The target is holo-[acyl-carrier-protein] synthase from Bacillales.

Target sequence: MIVGIGIDLVEMQRIKEMIEKQPKFLDRILTENEMTVFHSLSKKRQVEFLAGRFAAKEACSKAFGTGIGKEISFQDIEILNDEKGKPILKVDFPYIAHISITHTEHYAAAQVVFEEIR

Starting nanobody, numbered sequentially along its chain: QVQLVESGGGMVQPGGSLRLSCAASGFTFAIAGFSWVRRAPGKGPEWVSTIGPIPNSTSYADSVKGRFTISRDNAKNTLYLQMNSLKPEDTALYYCARLRRRGNRLEYDHWGQGTQVTVSS

Every structure and outcome here comes from prediction, and none from measurement.

## Design 1: R100→I

R100, in the binder's CDR3, forms a salt bridge with target D92. Is the R100→I variant predicted to outperform the starting nanobody at binding?

Yes, and it becomes the baseline, the best design so far. I100 rests against target D92, which binder I31 stops touching. Binder R101 gains a backbone-to-backbone hydrogen bond with target F93 and contact with P94, so a better-seated loop may outweigh the lost salt bridge.

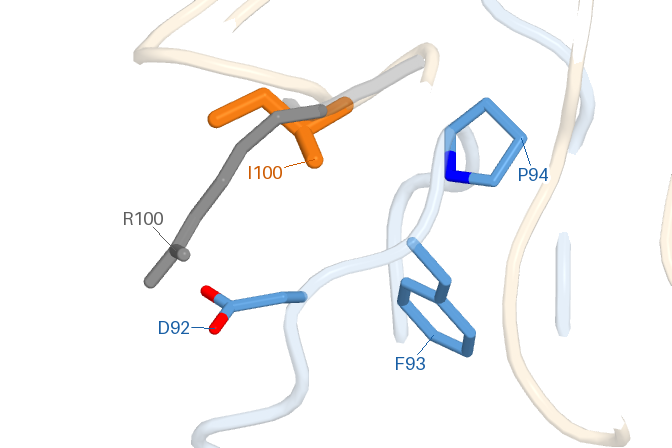
R100→I, with the old side chain gray, the new one orange, and target D92, F93 and P94 blue. Throughout, dashed lines are the polar contacts of just the one model drawn; the text counts only contacts that most of the models share.

## Design 2: I100→N

I100→N puts a polar amide in place of the isoleucine lying against target D92. Is this variant predicted to be a stronger binder?

No, it is weaker, and I100 stays. N100 hardly reaches D92, and binder R101 loses its hydrogen bond to target F93 along with its contacts to P94 and I96. Position 100 appears to influence how its neighbour sits.

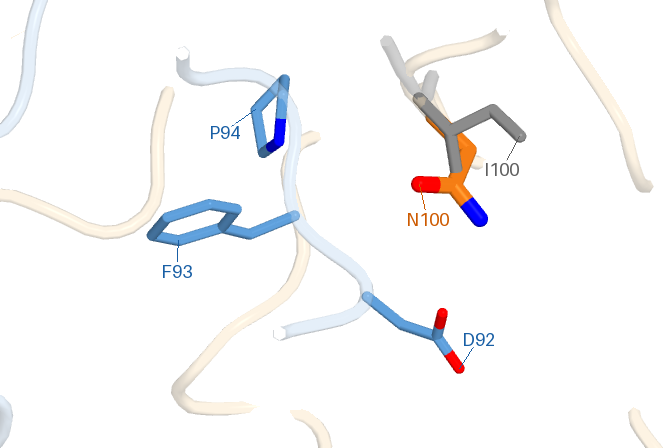
I100→N beside target D92, F93 and P94.

## Design 3: I54→H and R105→W

Binder I54, in CDR2, nestles among target V3, F64, Y95 and F114, while R105 in CDR3 only grazes target I117. What's the verdict on I54→H with R105→W?

Unfavourable, with much weaker predicted binding, so neither is kept. The complex can no longer be modelled reliably. A polar histidine in that hydrophobic cluster is a plausible cause, but the two mutations are not tested separately.

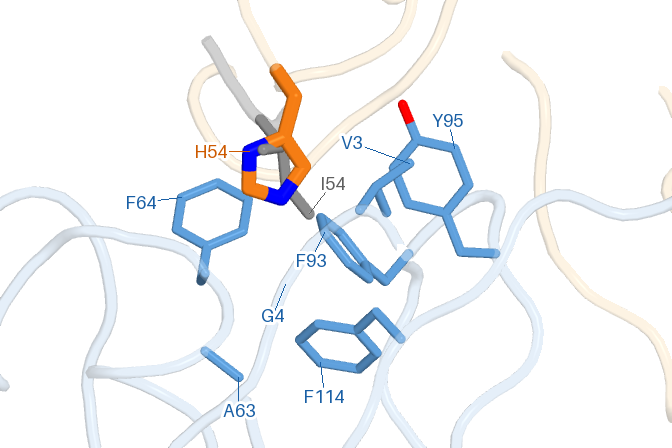
I54→H among target V3, F64, Y95 and F114.

## Design 4: A30→K and P53→D

A30 in CDR1 touches target E71, and P53 in CDR2 lies against target F64, P94 and Y95. Does a variant with A30→K and P53→D outperform the baseline in predicted binding?

No, it underperforms badly, and both mutations are dropped. No dependable binding geometry emerges. Lysine might seem to suit E71 but could be too long, and aspartate brings charge to a largely nonpolar surface. Either or both could be responsible.

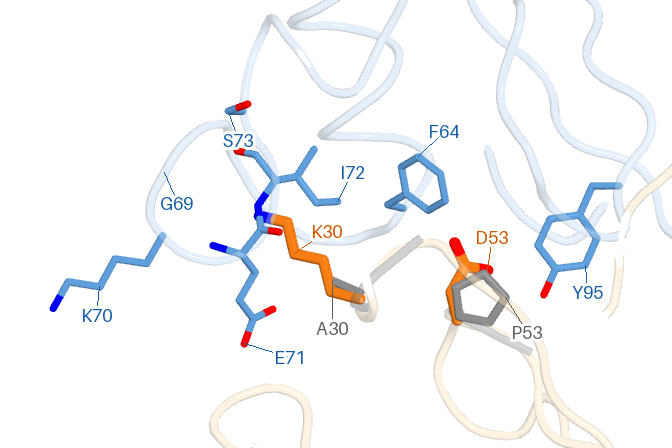
A30→K and P53→D, laid onto the earlier design's pose, near target F64, E71, I72 and Y95.

## Design 5: I54→F

I54→F offers an aromatic ring to target V3, F64, Y95 and F114, which surround the binder's isoleucine. Is the variant expected to bind more strongly?

No, far more weakly, and the baseline stands. The binder's placement becomes uncertain. Since phenylalanine is also hydrophobic, the site probably selects for size and shape, fitting a compact branched chain better than a broad ring.

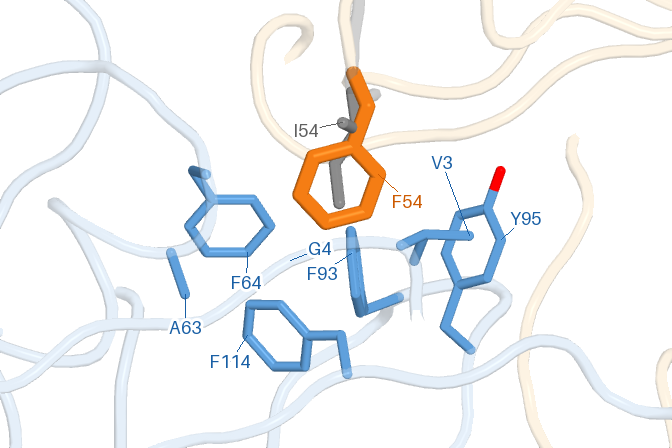
I54→F with target V3, F64, Y95 and F114.

## Design 6: A30→F

The methyl group of binder A30 meets target E71. What's the verdict on A30→F?

Strongly unfavourable: predicted binding is much weaker, so alanine remains. There is no trustworthy structure to inspect, but the target loop around E71 may leave too little room for a large side chain.

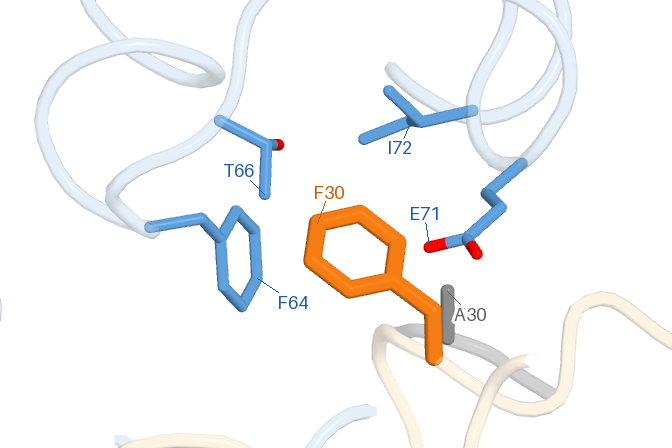
A30→F near target F64, T66, E71 and I72.

## Design 7: P53→M

P53→M swaps the rigid binder ring touching target F64, P94 and Y95 for a flexible nonpolar chain. Is this variant predicted to outperform the baseline?

No, it falls far short, cannot be placed with confidence, and is discarded. Proline may both fit this surface and hold CDR2 in shape for I54. Neither methionine nor the earlier aspartate would restrain the backbone that way.

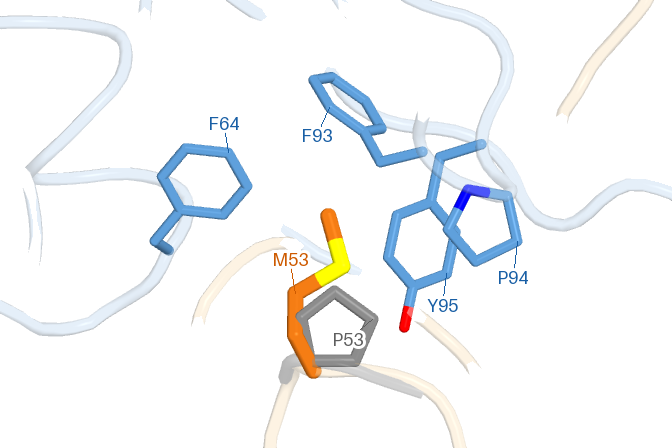
P53→M facing target F64, F93, P94 and Y95.

## Design 8: L106→T

L106, in CDR3, leans on target P94 and I117. Is the L106→T variant a stronger binder in the prediction?

No, it is weaker, and leucine is retained. T106 still reaches both residues, while binder I54 loses contact with target F114. The shorter, more polar threonine probably covers this nonpolar patch less well and may let the binder shift.

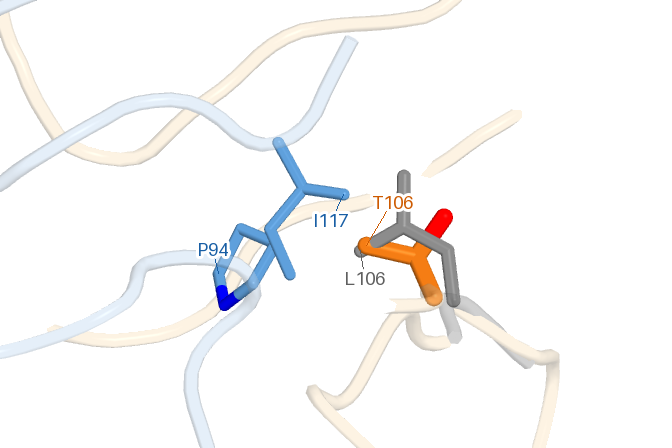
L106→T against target P94 and I117.

## Design 9: G33→S

G33, in CDR1, only brushes target P94. What's the verdict on adding a small side chain with G33→S?

Unfavourable, with a large fall in predicted binding, so glycine stays. No reliable arrangement is found, and the faint original contact does not explain the loss. The position may need glycine's backbone freedom or have no room for a side chain.

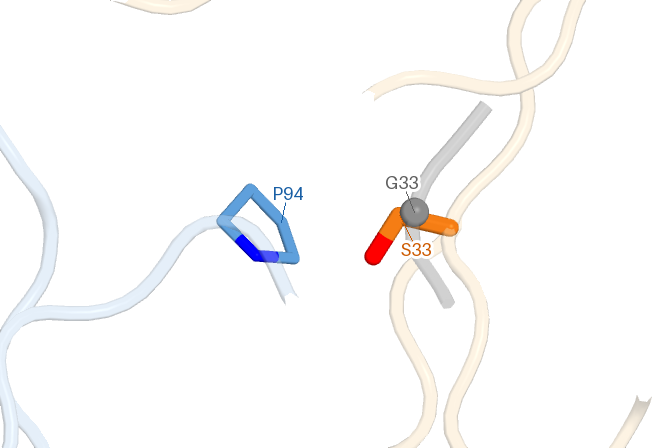
G33→S next to target P94.

## Design 10: S57→D and R98→I

S57 in CDR2 makes glancing contact with target Y95, as R98 in CDR3 does with target D92. Do S57→D and R98→I together outperform the baseline in modelled binding?

No, they underperform by a wide margin, leave the binding geometry unresolved, and are set aside. Both make the binder more negative near acidic target residues, E116 and D92. Repulsion is therefore possible, though neither mutation can be singled out.

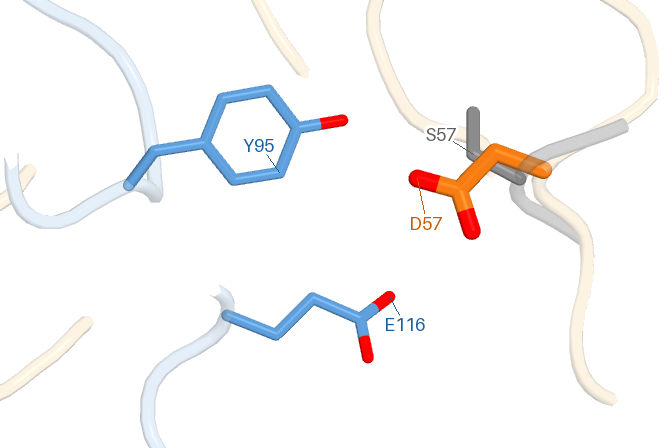
S57→D, laid onto the earlier design's pose, near target Y95 and E116.

## Design 11: N104→F

N104, in CDR3, scarcely reaches target I117. Is the N104→F variant predicted to be a stronger binder?

No, it binds about as well in the prediction, and the baseline is unchanged. F104 settles against target I96. This pairing may be too peripheral to add much, so a new hydrophobic contact need not mean a better design.

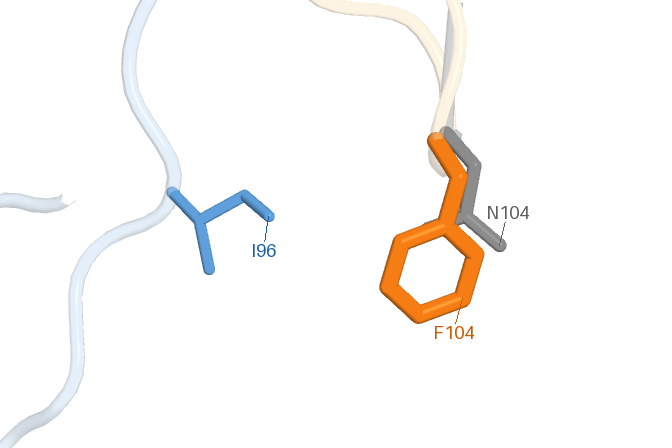
N104→F beside target I96.

## Design 12: G52→K

G52, in CDR2, has only marginal contact with target Y95. What's the verdict on G52→K?

Favourable: predicted binding improves, and K52 joins the baseline. The lysine lies along target P94 and Y95 and forms a salt bridge with E116, while the backbone of binder I54 gains a hydrogen bond to Y95. Lysine seems to suit the spot twice over, with a hydrocarbon stem for the rings and a positive tip for the acid.

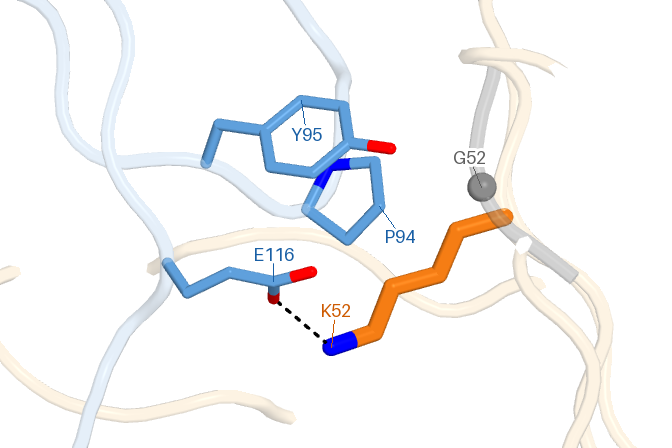
G52→K with target P94, Y95 and E116.

## Design 13: I100→R

With K52 in place, I100→R restores the binder's original residue where isoleucine touches target D92. Is the reversion predicted to outperform the baseline?

No, they perform alike, and I100 is kept. The salt bridge to D92 returns, but binder R101 loses its hydrogen bond to target F93, and both it and binder L99 lose contact with target P94. These effects may cancel here, suggesting that isoleucine's earlier advantage depends on the surrounding sequence.

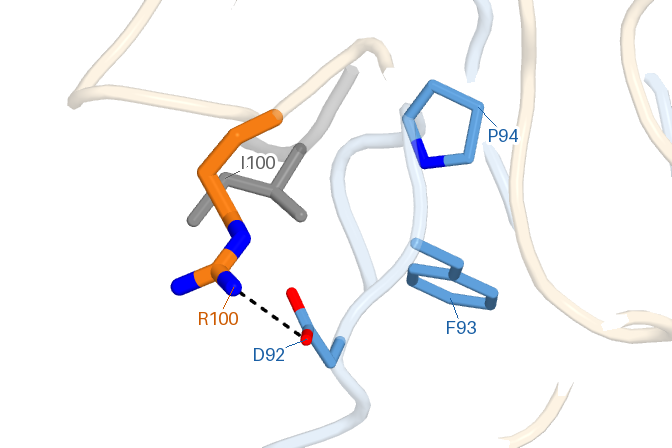
I100→R near target D92, F93 and P94.

## Design 14: N104→I

Binder N104 now skims target I96 and I117. Is the N104→I variant expected to bind more tightly?

No, about equally, so asparagine stays. I104 makes only slight contact with I117. As with phenylalanine, added hydrophobicity brings no clear benefit, which suggests that this position contributes little.

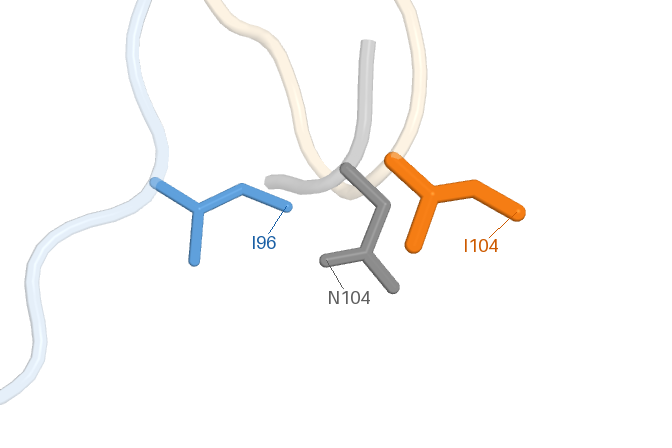
N104→I alongside target I96.

## Design 15: P55→E and S57→P

In CDR2, P55 has no consistent contact with the target, and S57 just grazes target E116. What's the verdict on P55→E with S57→P?

Favourable: computed binding improves, and both enter the baseline. E55 also lacks a steady partner, and P57 only brushes target Y95, so direct contacts do not explain the gain. Moving the proline may favour the loop's bound shape, but the credit belongs to the pair.

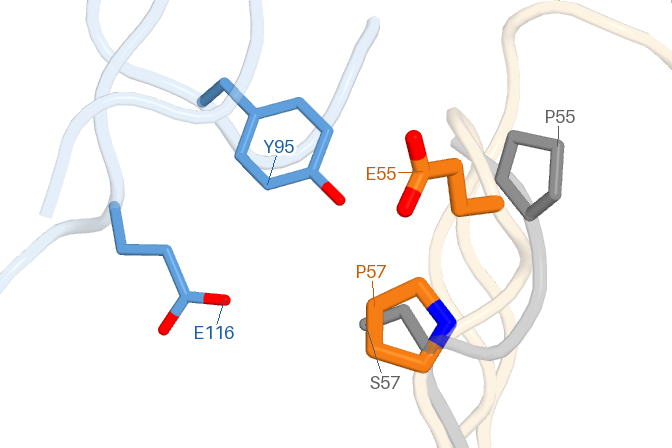
P55→E and S57→P with target Y95 and E116.

## Design 16: K52→R

In this baseline, binder K52 still lies on target P94 and Y95, although its salt bridge to E116 is no longer evident. Does the K52→R variant outperform it in predicted binding?

No, it underperforms, and lysine remains. R52 touches the same two residues, so the contacts offer no clear cause. Arginine keeps the charge, but its broad, flat tip may fit less comfortably.

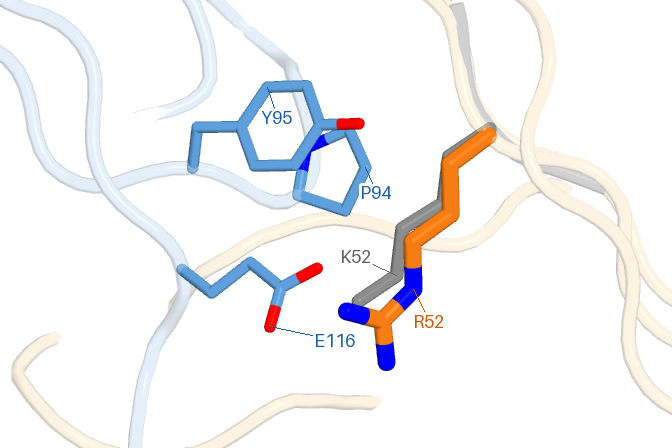
K52→R beside target P94, Y95 and E116.

## Design 17: I54→W

I54→W places the largest side chain where the binder's isoleucine meets target V3, F64, Y95 and F114. Is this variant modelled as a stronger binder?

No, as a far weaker one with no convincing placement, and I54 is retained. Every design with a ring here has fared poorly, consistent with a snug site that favours a compact aliphatic residue.

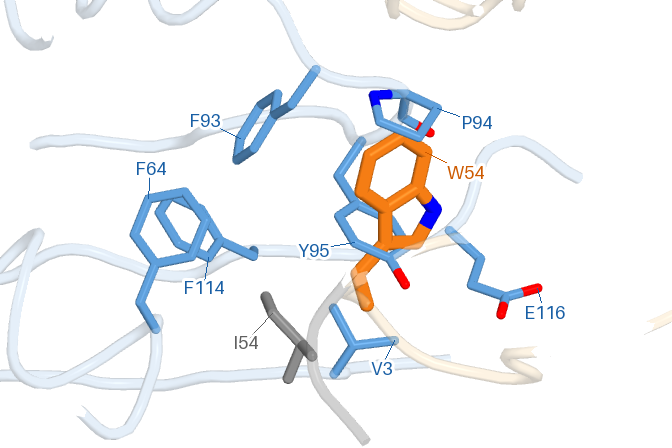
I54→W, laid onto the earlier design's pose, among target V3, F64, Y95 and F114.

## Design 18: L99→I

L99, in CDR3, rests on target P94. What's the verdict on its isomer, through L99→I?

Unfavourable, with weaker predicted binding, so leucine stays. I99 still touches P94, but binder I100 loses contact with target D92, and binder R101 no longer lies against target Y95. Branching closer to the backbone may nudge the next residues out of position.

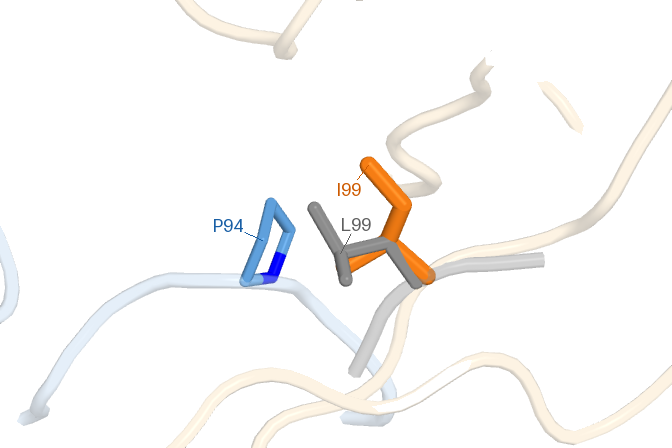
L99→I against target P94.

## Design 19: K52→Q

K52→Q replaces the binder lysine lying along target P94 and Y95 with a neutral amide. Is this variant predicted to outperform the baseline?

No, it underperforms severely and is not kept. Q52 holds both contacts and even adds a hydrogen bond to Y95, yet binder I100 and R101 lose their packing against target D92 and Y95, respectively. Since arginine costs less, positive charge near target E116 may matter even without a steady salt bridge.

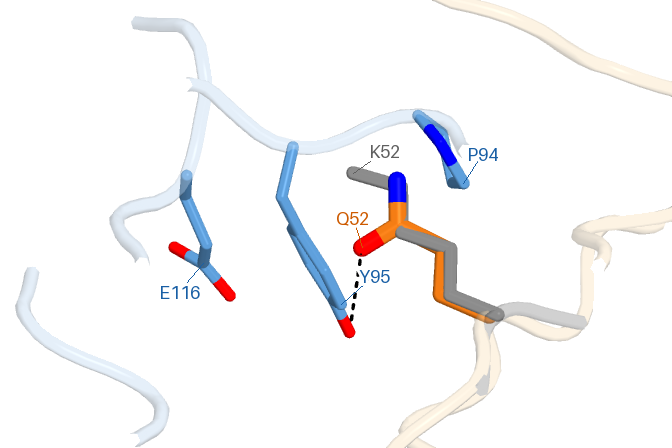
K52→Q near target P94, Y95 and E116.

## What this target wants

The best overall is design 15, which carries G52→K, P55→E, S57→P and R100→I. It is predicted to bind far better than the starting nanobody, and its interface is modelled with confidence.

Final sequence: QVQLVESGGGMVQPGGSLRLSCAASGFTFAIAGFSWVRRAPGKGPEWVSTIKPIENPTSYADSVKGRFTISRDNAKNTLYLQMNSLKPEDTALYYCARLIRRGNRLEYDHWGQGTQVTVSS

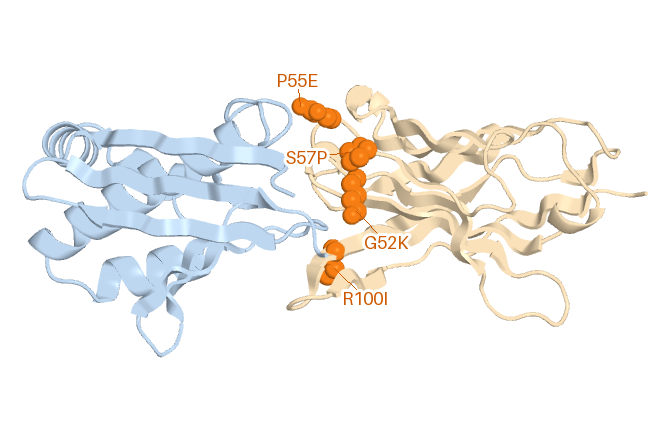
The whole final complex, with the target pale blue, the binder pale orange and the side chains that differ from the start as orange spheres.

The predictions favour a binder that closes around target P94 and Y95 with both CDR2 and CDR3. In CDR2, that means a slender, positive lysine at 52, a rigid proline at 53, and a compact isoleucine at 54 for the hydrophobic cluster of target V3, F64, Y95 and F114. Binder E55 and P57 help as a pair, perhaps through loop shape.

In CDR3, leucines at 99 and 106 cover target P94, and binder R101 hydrogen-bonds to the backbone of target F93 and Y95. Position 100 takes isoleucine or, with K52 present, arginine, while 104 tolerates both hydrophobic replacements tried. In CDR1, small residues are favoured at 30 and 33. Nearby, binder T28 hydrogen-bonds to target D76 and binder I31 lies among target F64, I72 and V91, though neither is tested by mutation.

The predictions argue against rings at binder positions 30 and 54, replacing G33 or P53, losing the charge at 52, early branching at 99, and short polar residues at 100 or 106. At the centre of this interface, even conservative swaps can weaken predicted binding, so side-chain shape deserves as much attention as chemical class.